The starting design is an antibody Fv modelled against the head stabilization/decoration protein, with its heavy and light chains meeting around one target loop and reaching onto the neighbouring strands.

Target sequence: MITAQYSDIVLGKVDSSDAGYNFKEMEITLTEHHHAGTVVTKTGTIANDDGSDVYGVLVDRALVKDAGKVHLAEPLQTGQKYKLVVAVHGVTFAKDKLLGSNGEAAKQAVIEKLEALGNKVHVQTLGEE

Starting design: VH: QVQLVQSGAEVKKPGSSVKVSCKASGYTFTNSRISWVRQAPGQGLEYLGIIYIKVDDTNYNEKFKGRVTITADKSTSTAYMELSSLRSEDTAVYYCARDDAFPLPGKKSSEVWGQGTMVTVSS VL: DVVMTQSPLSLPVTLGQPASISCRSSQSLLSFDGNTYLYWFQQRPGQSPRRLIYKVSNRDSGVPDRFSGSGSGTDFTLKISRVEAEDVGVYYCMQSLLNSSTFGQGTKLEIK

Backbone model:
């Protein structure tokens, strides 16, 4: 079981005078593929791998990442709507924590669209801490 | 001098729509956020929504979601708020307010308000 | 929704004396990013509102240093160290946690 948290996904952000630039609370109907780090559309559905409808990244603390599945602490369940936090602009993400369709790693087109929205996607450097 | 000038007072019938304008001057329009707040006569302040001009993104108070639309025209440095399906309860003064979305390091934030637009909804 | 509750709702003050306004939120305003998104506004009679304080304790540009904000979590306070005649008006707290904003009911400050 893999758990991802805000600090695992978000490496930094541009500081704004309010939180609404960087983050939004969105109503999202959970599916088995919604995890912390999942790239979503403006309606909270999982973004297309071609990047065309990318809006932001799920970072809500209530989500527990599980490979290929939403594995939720009670009472969160698939098929139900929740208000969840999405990072949308001015945020630096860890590339290896971003997920696209079917719970798989986000494709390059998705990464490029996140950057076009005013974010940065950082590549982890192996062996240096 | 930073300034926000709003369109004039409006009288509307229930079920119609109103669109209030907010023209900005004296600053770089694209580096700002424009929020909309209303105040019914004798009442407190109520948030409607905000637009972040640079990224063309909006947030709305869920109470008004579906009835409120906030837009901006960069070429005229003007923000707009449209409220549809008007009811008598929507009678209020409508304000726009502007702030720098990205203040320079070490600088204090500042905010400017428009003069307000009275919208009266009556049959 | 986050409910913001102010007290007192009416605050008569002697000129030159301190004033204190309380604001309580129905949930913590501490965001997971480490910021607390609590704001204070002033509305003088017949005027548009004006922001005084952003993120709990930061004074907006041009706001006199007799205004100060403090608090954390769910409990917040606006203080005026020495009330001046120009401070008459209604004061509002507001939360802006994420993209949802709500105001308190307002506190009317009057000079005795």
């Amino acid at each position: 079981m893999i758990t991802a948290q805000y600090s695992d996904i978000v490496l930094g952000k541009v500081d704004s005078s309010d939180a609404g630039y960087n983050f939004k609370e969105m109503e999202i109907t959970l599916t088995e593929h919604h995890h912390a780090g999942t790239v979503v559309t403006k309606t909270g559905t999982i973004a297309n791998d071609d990047g065309s409808d990318v809006y932001g990244v799920l970072v809500d603390r209530a989500l527990v990442k599980d490979a290929g599945k939403v594995h939720l602490a009670e009472p969160l369940q698939t098929g139900q709507k929740y208000k969840l936090v999405v990072a949308v602009h001015g945020v630096t993400f860890a590339k290896d924590k971003l997920l696209g369709s079917n719970g798989e790693a986000a494709k390059q087109a998705v990464i490029e669209k996140l950057e076009a929205l005013g974010n940065k996607v950082h590549v982890q450097t192996l062996g240096e801490e | 001098q930073v300034q926000l000038v709003q369109s004039g007072a409006e009288v509307k019938k229930p079920g119609s729509s109103v669109k209030v304008s907010c023209k900005a001057s004296g600053y770089t329009f694209t580096n700002s956020r424009i929020s909309w707040v209303r105040q019914a006569p004798g009442q407190g302040l109520e948030y409607l929504g905000i637009i972040y001009i640079k990224v063309d993104d909006t947030n709305y108070n869920e109470k008004f979601k579906g009835r409120v639309t906030i837009t901006a025209d960069k070429s005229t440095s003007t923000a707009y708020m449209e409220l549809s399906s008007l009811r008598s309860e929507d009678t209020a003064v409508y304000y726009c307010a502007r702030d720098d979305a990205f203040p320079l390091p070490g600088k204090k934030s500042s905010e400017v308000w428009g003069q307000g637009t009275m919208v009266t909804v009556s049959s | 929704d986050v409910v913001m509750t102010q007290s007192p709702l009416s605050l008569p003050v002697t000129l030159g004396q301190p004033a204190s306004i309380s604001c309580r939120s129905s949930q913590s305003l501490l965001s997971f990013d480490g910021n607390t998104y609590l704001y204070w506004f002033q509305q003088r009679p017949g005027q548009s509102p004006r922001r005084l304080i952003y993120k709990v304790s930061n004074r907006d540009s041009g706001v006199p240093d007799r205004f100060s904000g403090s608090g954390s979590g769910t409990d917040f306070t606006l203080k005026i160290s020495r009330v001046e005649a120009e401070d008459v008006g209604v004061y509002y707290c507001m939360q802006s946690l994420l993209n949802s904003s709500t105001f308190g009911q307002g506190t009317k400050l009057e000079i005795k």

All structures and binding effects described here are computational predictions, with no experimental measurement behind them. Binder residues carry H: or L: for the heavy or light chain, target residues have no prefix, and numbering runs sequentially along each chain, without an antibody scheme.

The central loop runs from Asp15 to Tyr21. H:Arg33 forms a salt bridge with Asp18, H:Tyr52 lies along Asp18, Gly20 and Tyr21, and H:Asp99 hydrogen-bonds to Ser17. L:Tyr37, L:Tyr39 and L:Lys55 hold the same loop from the light chain. Further out, H:Asp57 pairs with Lys24 and L:Asp33 with Lys13, while L:Phe32 rests on a patch formed by Tyr6, Phe23, Arg61 and Val85. Each mutant is compared with the reference, meaning the best design so far, which is initially this one.

## Mutant 1: H:Tyr52 and L:Asn99

Changing H:tyrosine 52 to glutamate and L:asparagine 99 to glutamine makes predicted binding weaker. In CDR-H2, the tyrosine hydrogen-bonds to Asp18 and the backbone of Tyr21. Glutamate lies against Tyr21 and His89 but makes neither bond, and it brings a negative charge toward an already acidic loop. In CDR-L3, the longer glutamine loses the asparagine's bond to the Glu25 backbone and only grazes Lys24. Both edits remove hydrogen bonds, so either could be responsible, and neither is kept.

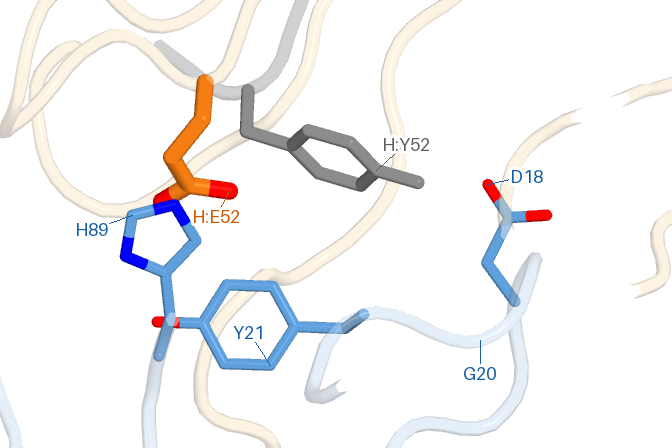
H:tyrosine 52 to glutamate beside Asp18, Gly20, Tyr21 and His89, with the old side chain in gray, the new one in orange and target residues in blue. These views use one predicted model apiece and draw its polar contacts as dashes; only those that persist from model to model count as bonds in the text.

## Mutant 2: H:Pro103

The edit of H:proline 103 to phenylalanine is predicted to be beneficial. The proline, in CDR-H3, has no lasting contact with the target, and the phenylalanine only brushes Asp15, so the contacts do little to explain the gain. Releasing proline's backbone constraint may let the CDR settle more comfortably. This mutant becomes the reference, carrying H:Phe103 forward.

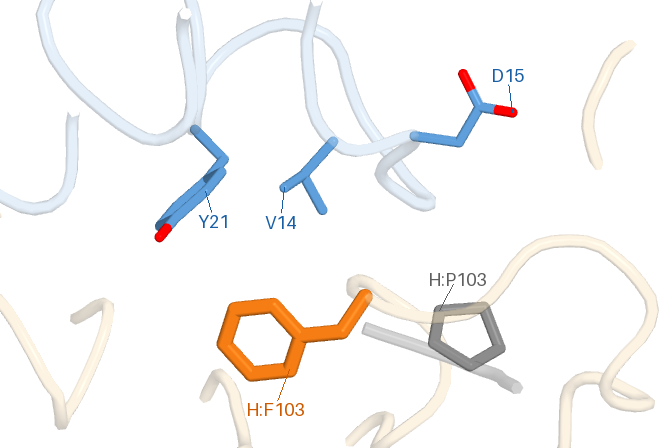
H:proline 103 to phenylalanine near Val14, Asp15 and Tyr21, with the old binder superimposed on the new pose.

## Mutant 3: H:Arg33

With H:arginine 33 to phenylalanine, predicted binding is far weaker. This CDR-H1 arginine hydrogen-bonds to Ser17 and lies against Asp18 in a salt bridge. Phenylalanine offers neither a charge nor a side-chain hydrogen-bond donor, which probably makes it a poor partner for such a polar spot. The mutant cannot be placed reliably on the target, so there are no new contacts to interpret.

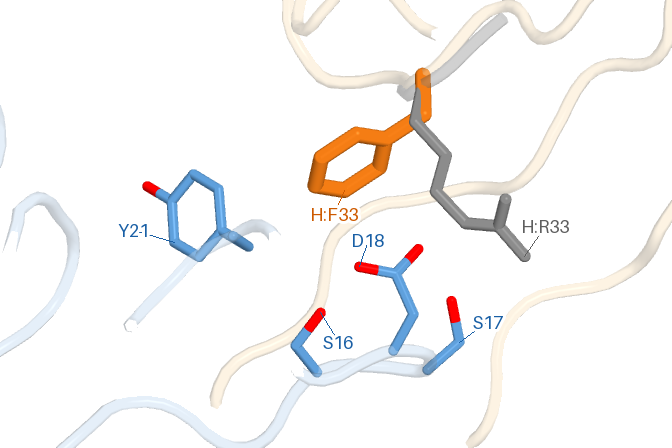
H:arginine 33 to phenylalanine near Ser16, Ser17, Asp18 and Tyr21, with the mutant superimposed on the earlier design's pose.

## Mutant 4: H:Arg33 and H:Thr58

The mutant combining H:arginine 33 to histidine with H:threonine 58 to arginine scores below the reference. The binder now sits differently. Histidine rests against Ala19, without the old bonds to Ser17 and Asp18, and the backbone hydrogen bond from H:58 in CDR-H2 switches from Lys24 to Lys13. Shorter and mostly uncharged, histidine plausibly cannot anchor Asp18 as arginine does, although two edits and a changed pose prevent a clean attribution.

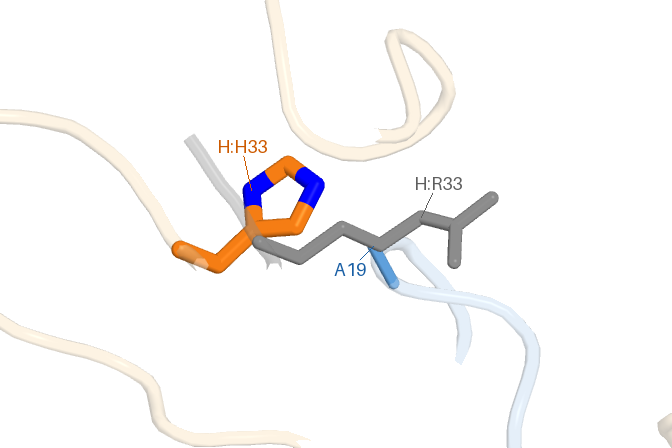
H:arginine 33 to histidine beside Ala19, with the old binder overlaid on the new pose.

## Mutant 5: L:Tyr37 and L:Leu98

Together, L:tyrosine 37 to phenylalanine and L:leucine 98 to proline are predicted to be neutral. Without its hydroxyl, the CDR-L1 ring still covers Asp18 and Ala19 but no longer meets Ser17. In CDR-L3, proline touches Ala19, whereas leucine lies against Phe23 and Glu25. Packing also disappears between L:Lys55 and Ser17 and between L:Asn99 and Lys24. These contacts may be dispensable, or the edits may offset each other. The reference stays as it is.

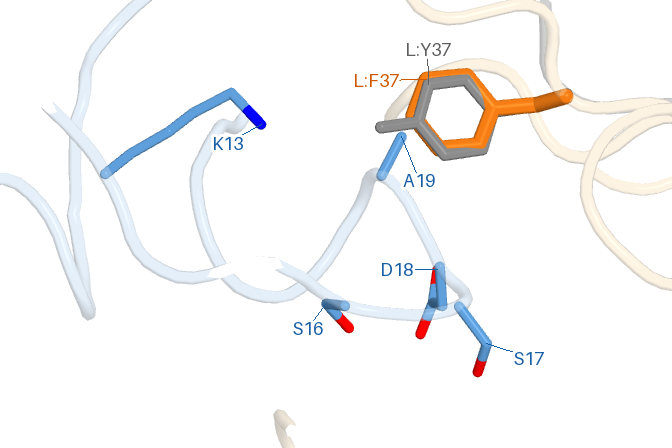
L:tyrosine 37 to phenylalanine, shown with Lys13 and the stretch from Ser16 to Ala19.

## Mutant 6: H:Asp99 and H:Phe103

The predicted effect of H:aspartate 99 to tryptophan with H:phenylalanine 103 to tyrosine is strongly negative. Tryptophan leans on Asp18 and gives up the aspartate's hydrogen bond to Ser17. Its neighbours are disturbed too: H:Arg33 gains contact with Tyr21 but loses its own bond to Ser17, and H:Tyr52 loses both of its hydrogen bonds. H:Tyr103 only skims Asp15, as the phenylalanine does. A bulky indole disrupting the polar network is the likelier cause, though that edit is not tested alone.

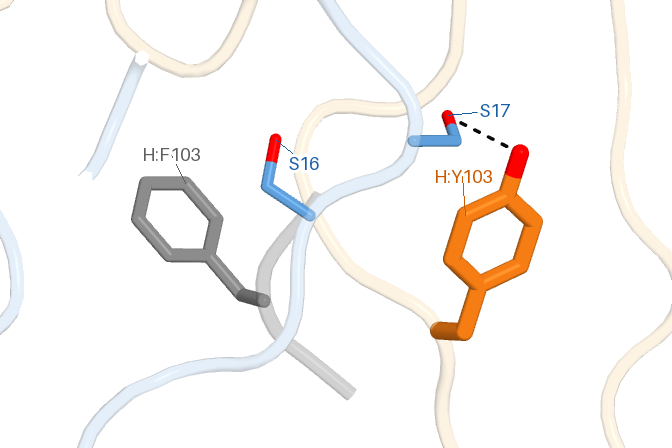
H:phenylalanine 103 to tyrosine near Ser16 and Ser17, with the old binder placed on the new pose.

## Mutant 7: H:Tyr52

On its own, H:tyrosine 52 to arginine scores far below the reference. Arginine forms a salt bridge with Asp18 and still lies along Gly20 and Tyr21, while the backbones of H:Asp100 and H:Ala101 gain bonds to Ser17. However, the bond to the Tyr21 backbone is gone, and the new positive charge sits close to Lys24. H:Asp57 also loses its hydrogen bonds to Tyr55 and His89 and its packing against Tyr55. Repulsion and the disturbance of this neighbour apparently cost more than the new bonds return.

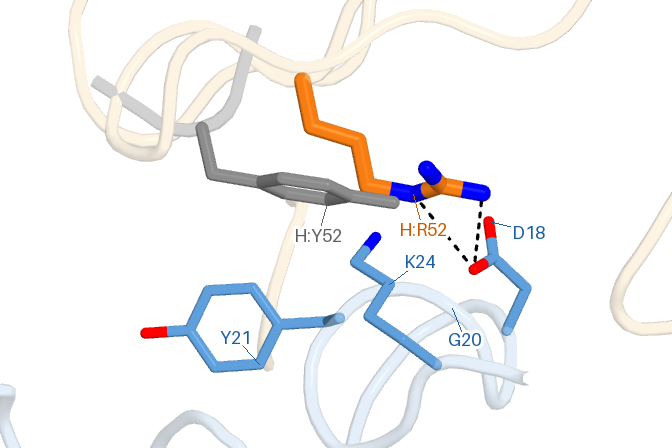
H:tyrosine 52 to arginine among Asp18, Gly20, Tyr21 and Lys24.

## Mutant 8: H:Tyr52 and H:Phe103

Pairing H:tyrosine 52 to arginine with H:phenylalanine 103 to tyrosine is predicted to be deleterious. The arginine again bridges to Asp18 and approaches Lys24, this time adding a bond to the Gly20 backbone, and H:Asp57 suffers the same losses. H:Tyr103 now lies along Asp15, Ser16 and Ser17, with a backbone-to-backbone hydrogen bond to Asp15. The drop is smaller than with the arginine alone, suggesting that H:Tyr103 partly compensates in this background. Neither edit is kept.

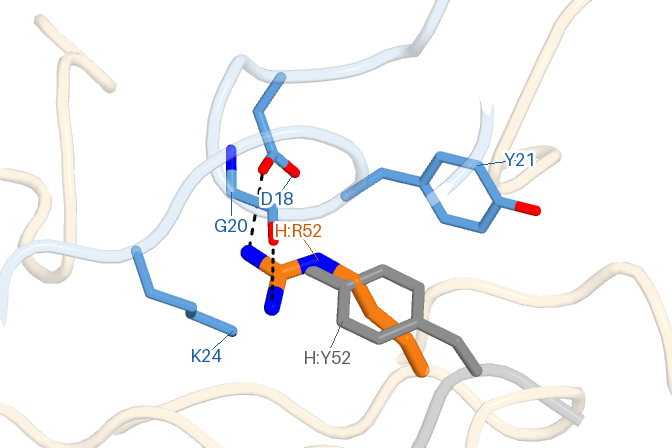
H:tyrosine 52 to arginine in the double mutant, with Asp18, Gly20, Tyr21 and Lys24.

## Mutant 9: L:Asp33

Predicted binding weakens with L:aspartate 33 to asparagine. The CDR-L1 aspartate sits against Lys13 and Phe23 and forms a salt bridge with the lysine, whereas asparagine hardly reaches either. L:Lys55 also lets go of Ser16 and Ser17, and H:Arg33 loses its packing against Asp18. Since the two side chains are nearly the same size, the negative charge is probably what matters here.

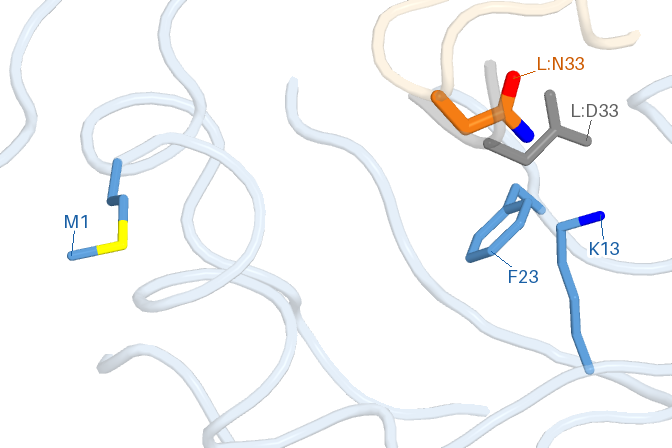
L:aspartate 33 to asparagine beside Met1, Lys13 and Phe23.

## Mutant 10: L:Phe32

Changing L:phenylalanine 32 to asparagine has a large negative predicted effect. In the reference, this CDR-L1 ring rests on Arg61 and Val85. Asparagine makes only glancing contact with Met1, Ile2 and Tyr6, and L:Asn99 loses its packing against Lys24. A small polar amide presumably cannot replace the nonpolar surface that the ring buries.

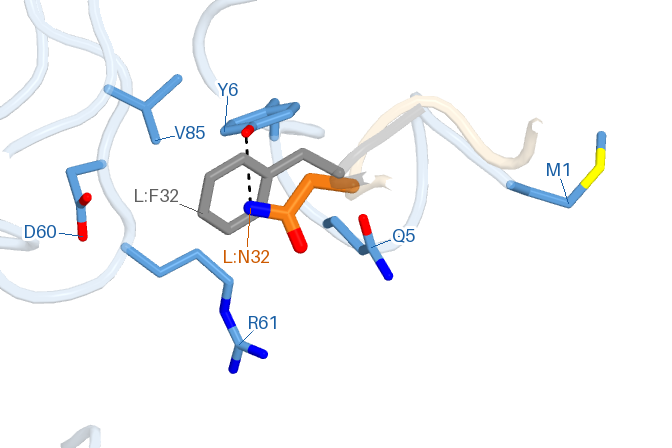
L:phenylalanine 32 to asparagine, with surrounding residues including Met1, Tyr6, Arg61 and Val85.

## Mutant 11: H:Phe103 and L:Asn99

This mutant carries H:phenylalanine 103 to isoleucine and L:asparagine 99 to glutamate, and it scores below the reference. Isoleucine engages more of the target than phenylalanine does, lying along Asp15 to Ser17 with a main-chain bond to Asp15, and L:Leu98 gains contact with Ala19 and Val85. The glutamate finds a salt bridge with Lys83, but loses the bond to the Glu25 backbone and puts its charge near that residue's carboxylate. This exchange may outweigh the gains, although the two edits are not separated.

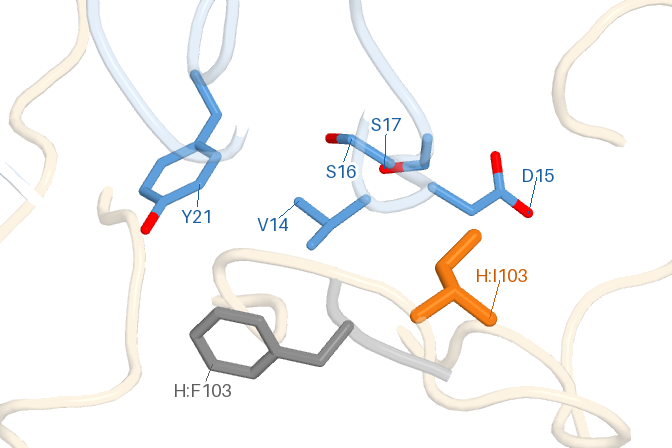
H:phenylalanine 103 to isoleucine alongside Val14, Asp15, Ser16, Ser17 and Tyr21.

## Mutant 12: L:Lys55

The edit of L:lysine 55 to glutamine leaves predicted binding about the same. Glutamine preserves the hydrogen bond from this CDR-L2 position to the Ser16 backbone, though its packing against Ser17 is lost, as is the bond between H:Asp99 and Ser17. The positive charge therefore seems dispensable when a long polar side chain can still reach Ser16. The reference keeps its lysine.

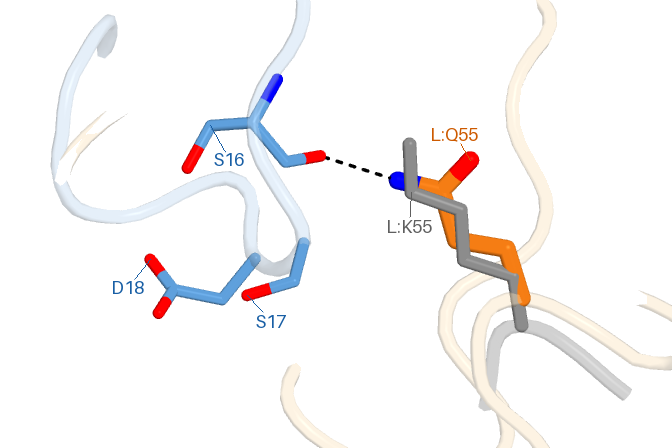
L:lysine 55 to glutamine next to Ser16, Ser17 and Asp18.

## Mutant 13: H:Asn59 and L:Phe32

For H:asparagine 59 to valine with L:phenylalanine 32 to valine, the predicted effect is negative. In CDR-H2, valine cannot make the asparagine's hydrogen bond to Lys24 and scarcely touches it, and H:Asp57 loses its packing against Tyr55. L:Val32 stays on Arg61 and Val85 and also meets Tyr6 and Phe23, while the L:Ser31 backbone gains a bond to Arg61. The loss is milder than with L:Asn32, consistent with a preference for nonpolar side chains there, but it cannot be assigned to either valine.

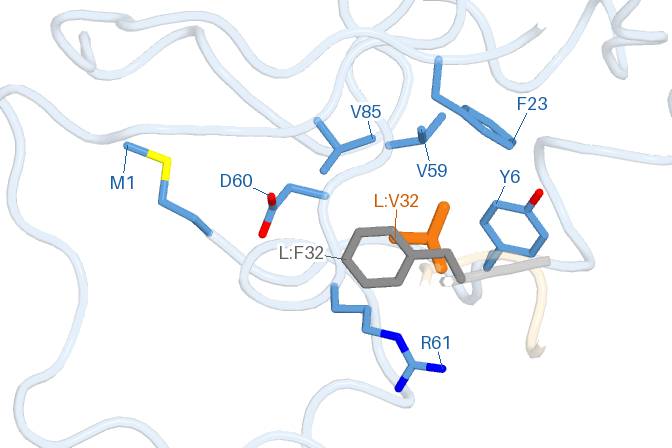
L:phenylalanine 32 to valine, with nearby residues including Tyr6, Phe23, Arg61 and Val85.

## Mutant 14: L:Lys55

Changing L:lysine 55 to threonine is predicted to be deleterious. Threonine loses the hydrogen bond to the Ser16 backbone and only brushes Ser17, and a new bond from H:Asn59 to the Gly20 backbone does not appear to compensate. Set beside the glutamine result, this points to reach: threonine can donate a hydrogen bond, but is probably too short to deliver it.

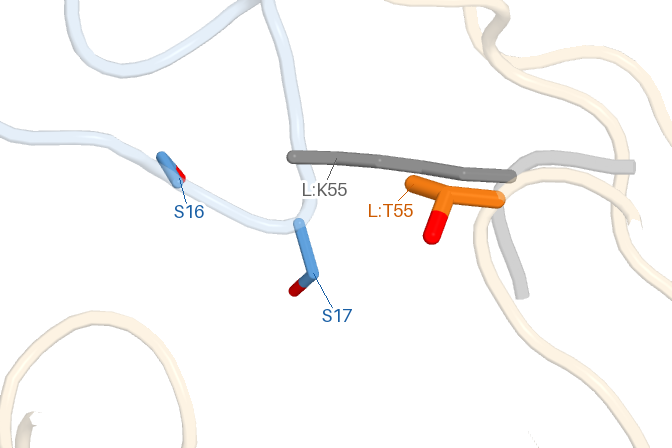
L:lysine 55 to threonine near Ser16 and Ser17.

## Mutant 15: H:Asp100 and L:Leu97

With H:aspartate 100 to proline and L:leucine 97 to glycine, predicted binding is stronger. Neither original residue has a persistent target contact, nor does the proline, and the glycine only grazes Ala19 and Gly20. Elsewhere, H:Val55 gains packing against Leu117 and L:Asn99 loses it against Lys24. These contacts leave the gain largely unexplained. Proline might stiffen CDR-H3 and removes a negative charge near an acidic loop, while glycine might give CDR-L3 room to adjust. Neither edit can be credited alone, and both enter the reference.

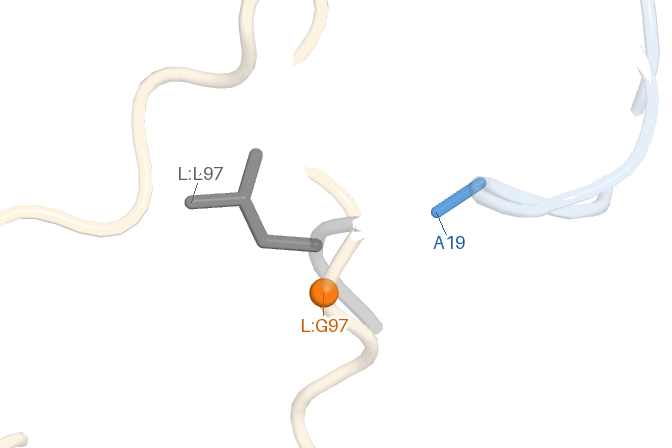
L:leucine 97 to glycine beside Ala19.

## The final design and what the target wants

The best design overall is mutant 15, which combines H:Pro100, H:Phe103 and L:Gly97. Its predicted binding is far stronger than that of the starting design, and its interface is modelled with confidence.

Final design: VH: QVQLVQSGAEVKKPGSSVKVSCKASGYTFTNSRISWVRQAPGQGLEYLGIIYIKVDDTNYNEKFKGRVTITADKSTSTAYMELSSLRSEDTAVYYCARDPAFFLPGKKSSEVWGQGTMVTVSS VL: DVVMTQSPLSLPVTLGQPASISCRSSQSLLSFDGNTYLYWFQQRPGQSPRRLIYKVSNRDSGVPDRFSGSGSGTDFTLKISRVEAEDVGVYYCMQSGLNSSTFGQGTKLEIK

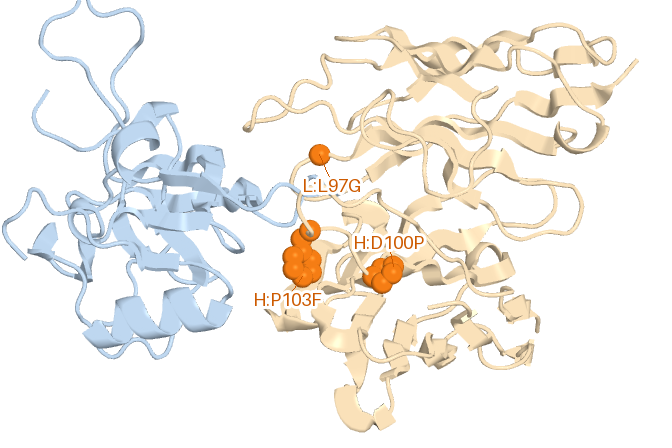
The whole final complex, with the target in pale blue, the binder in pale orange and the side chains that differ from the start as orange spheres.

The predictions favor a binder that holds the loop from Asp15 to Tyr21 through well-placed polar groups: arginine at H:33 against Asp18, tyrosine at H:52 along Gly20 and Tyr21, and probably a small polar residue such as aspartate at H:99. At L:55 they favor a donor long enough to reach the Ser16 backbone, either lysine or glutamine. Around the loop, they favor a nonpolar side chain at L:32, with phenylalanine the best supported, and a negative charge at L:33 facing Lys13. H:Asp57, H:Asn59 and L:Asn99 also look worth keeping for their bonds around Lys24 and Glu25, although that evidence is indirect or comes from paired edits.

The same predictions argue against bulky aromatics at H:33 or H:99, either charge at H:52, a small polar residue at L:32 and an acid beside Glu25. A new salt bridge is no guarantee of a gain when a like charge lies nearby. The favored route is to preserve the main contacts and vary the CDR-H3 and CDR-L3 positions that hardly touch the target, where loop shape may matter more than added contact.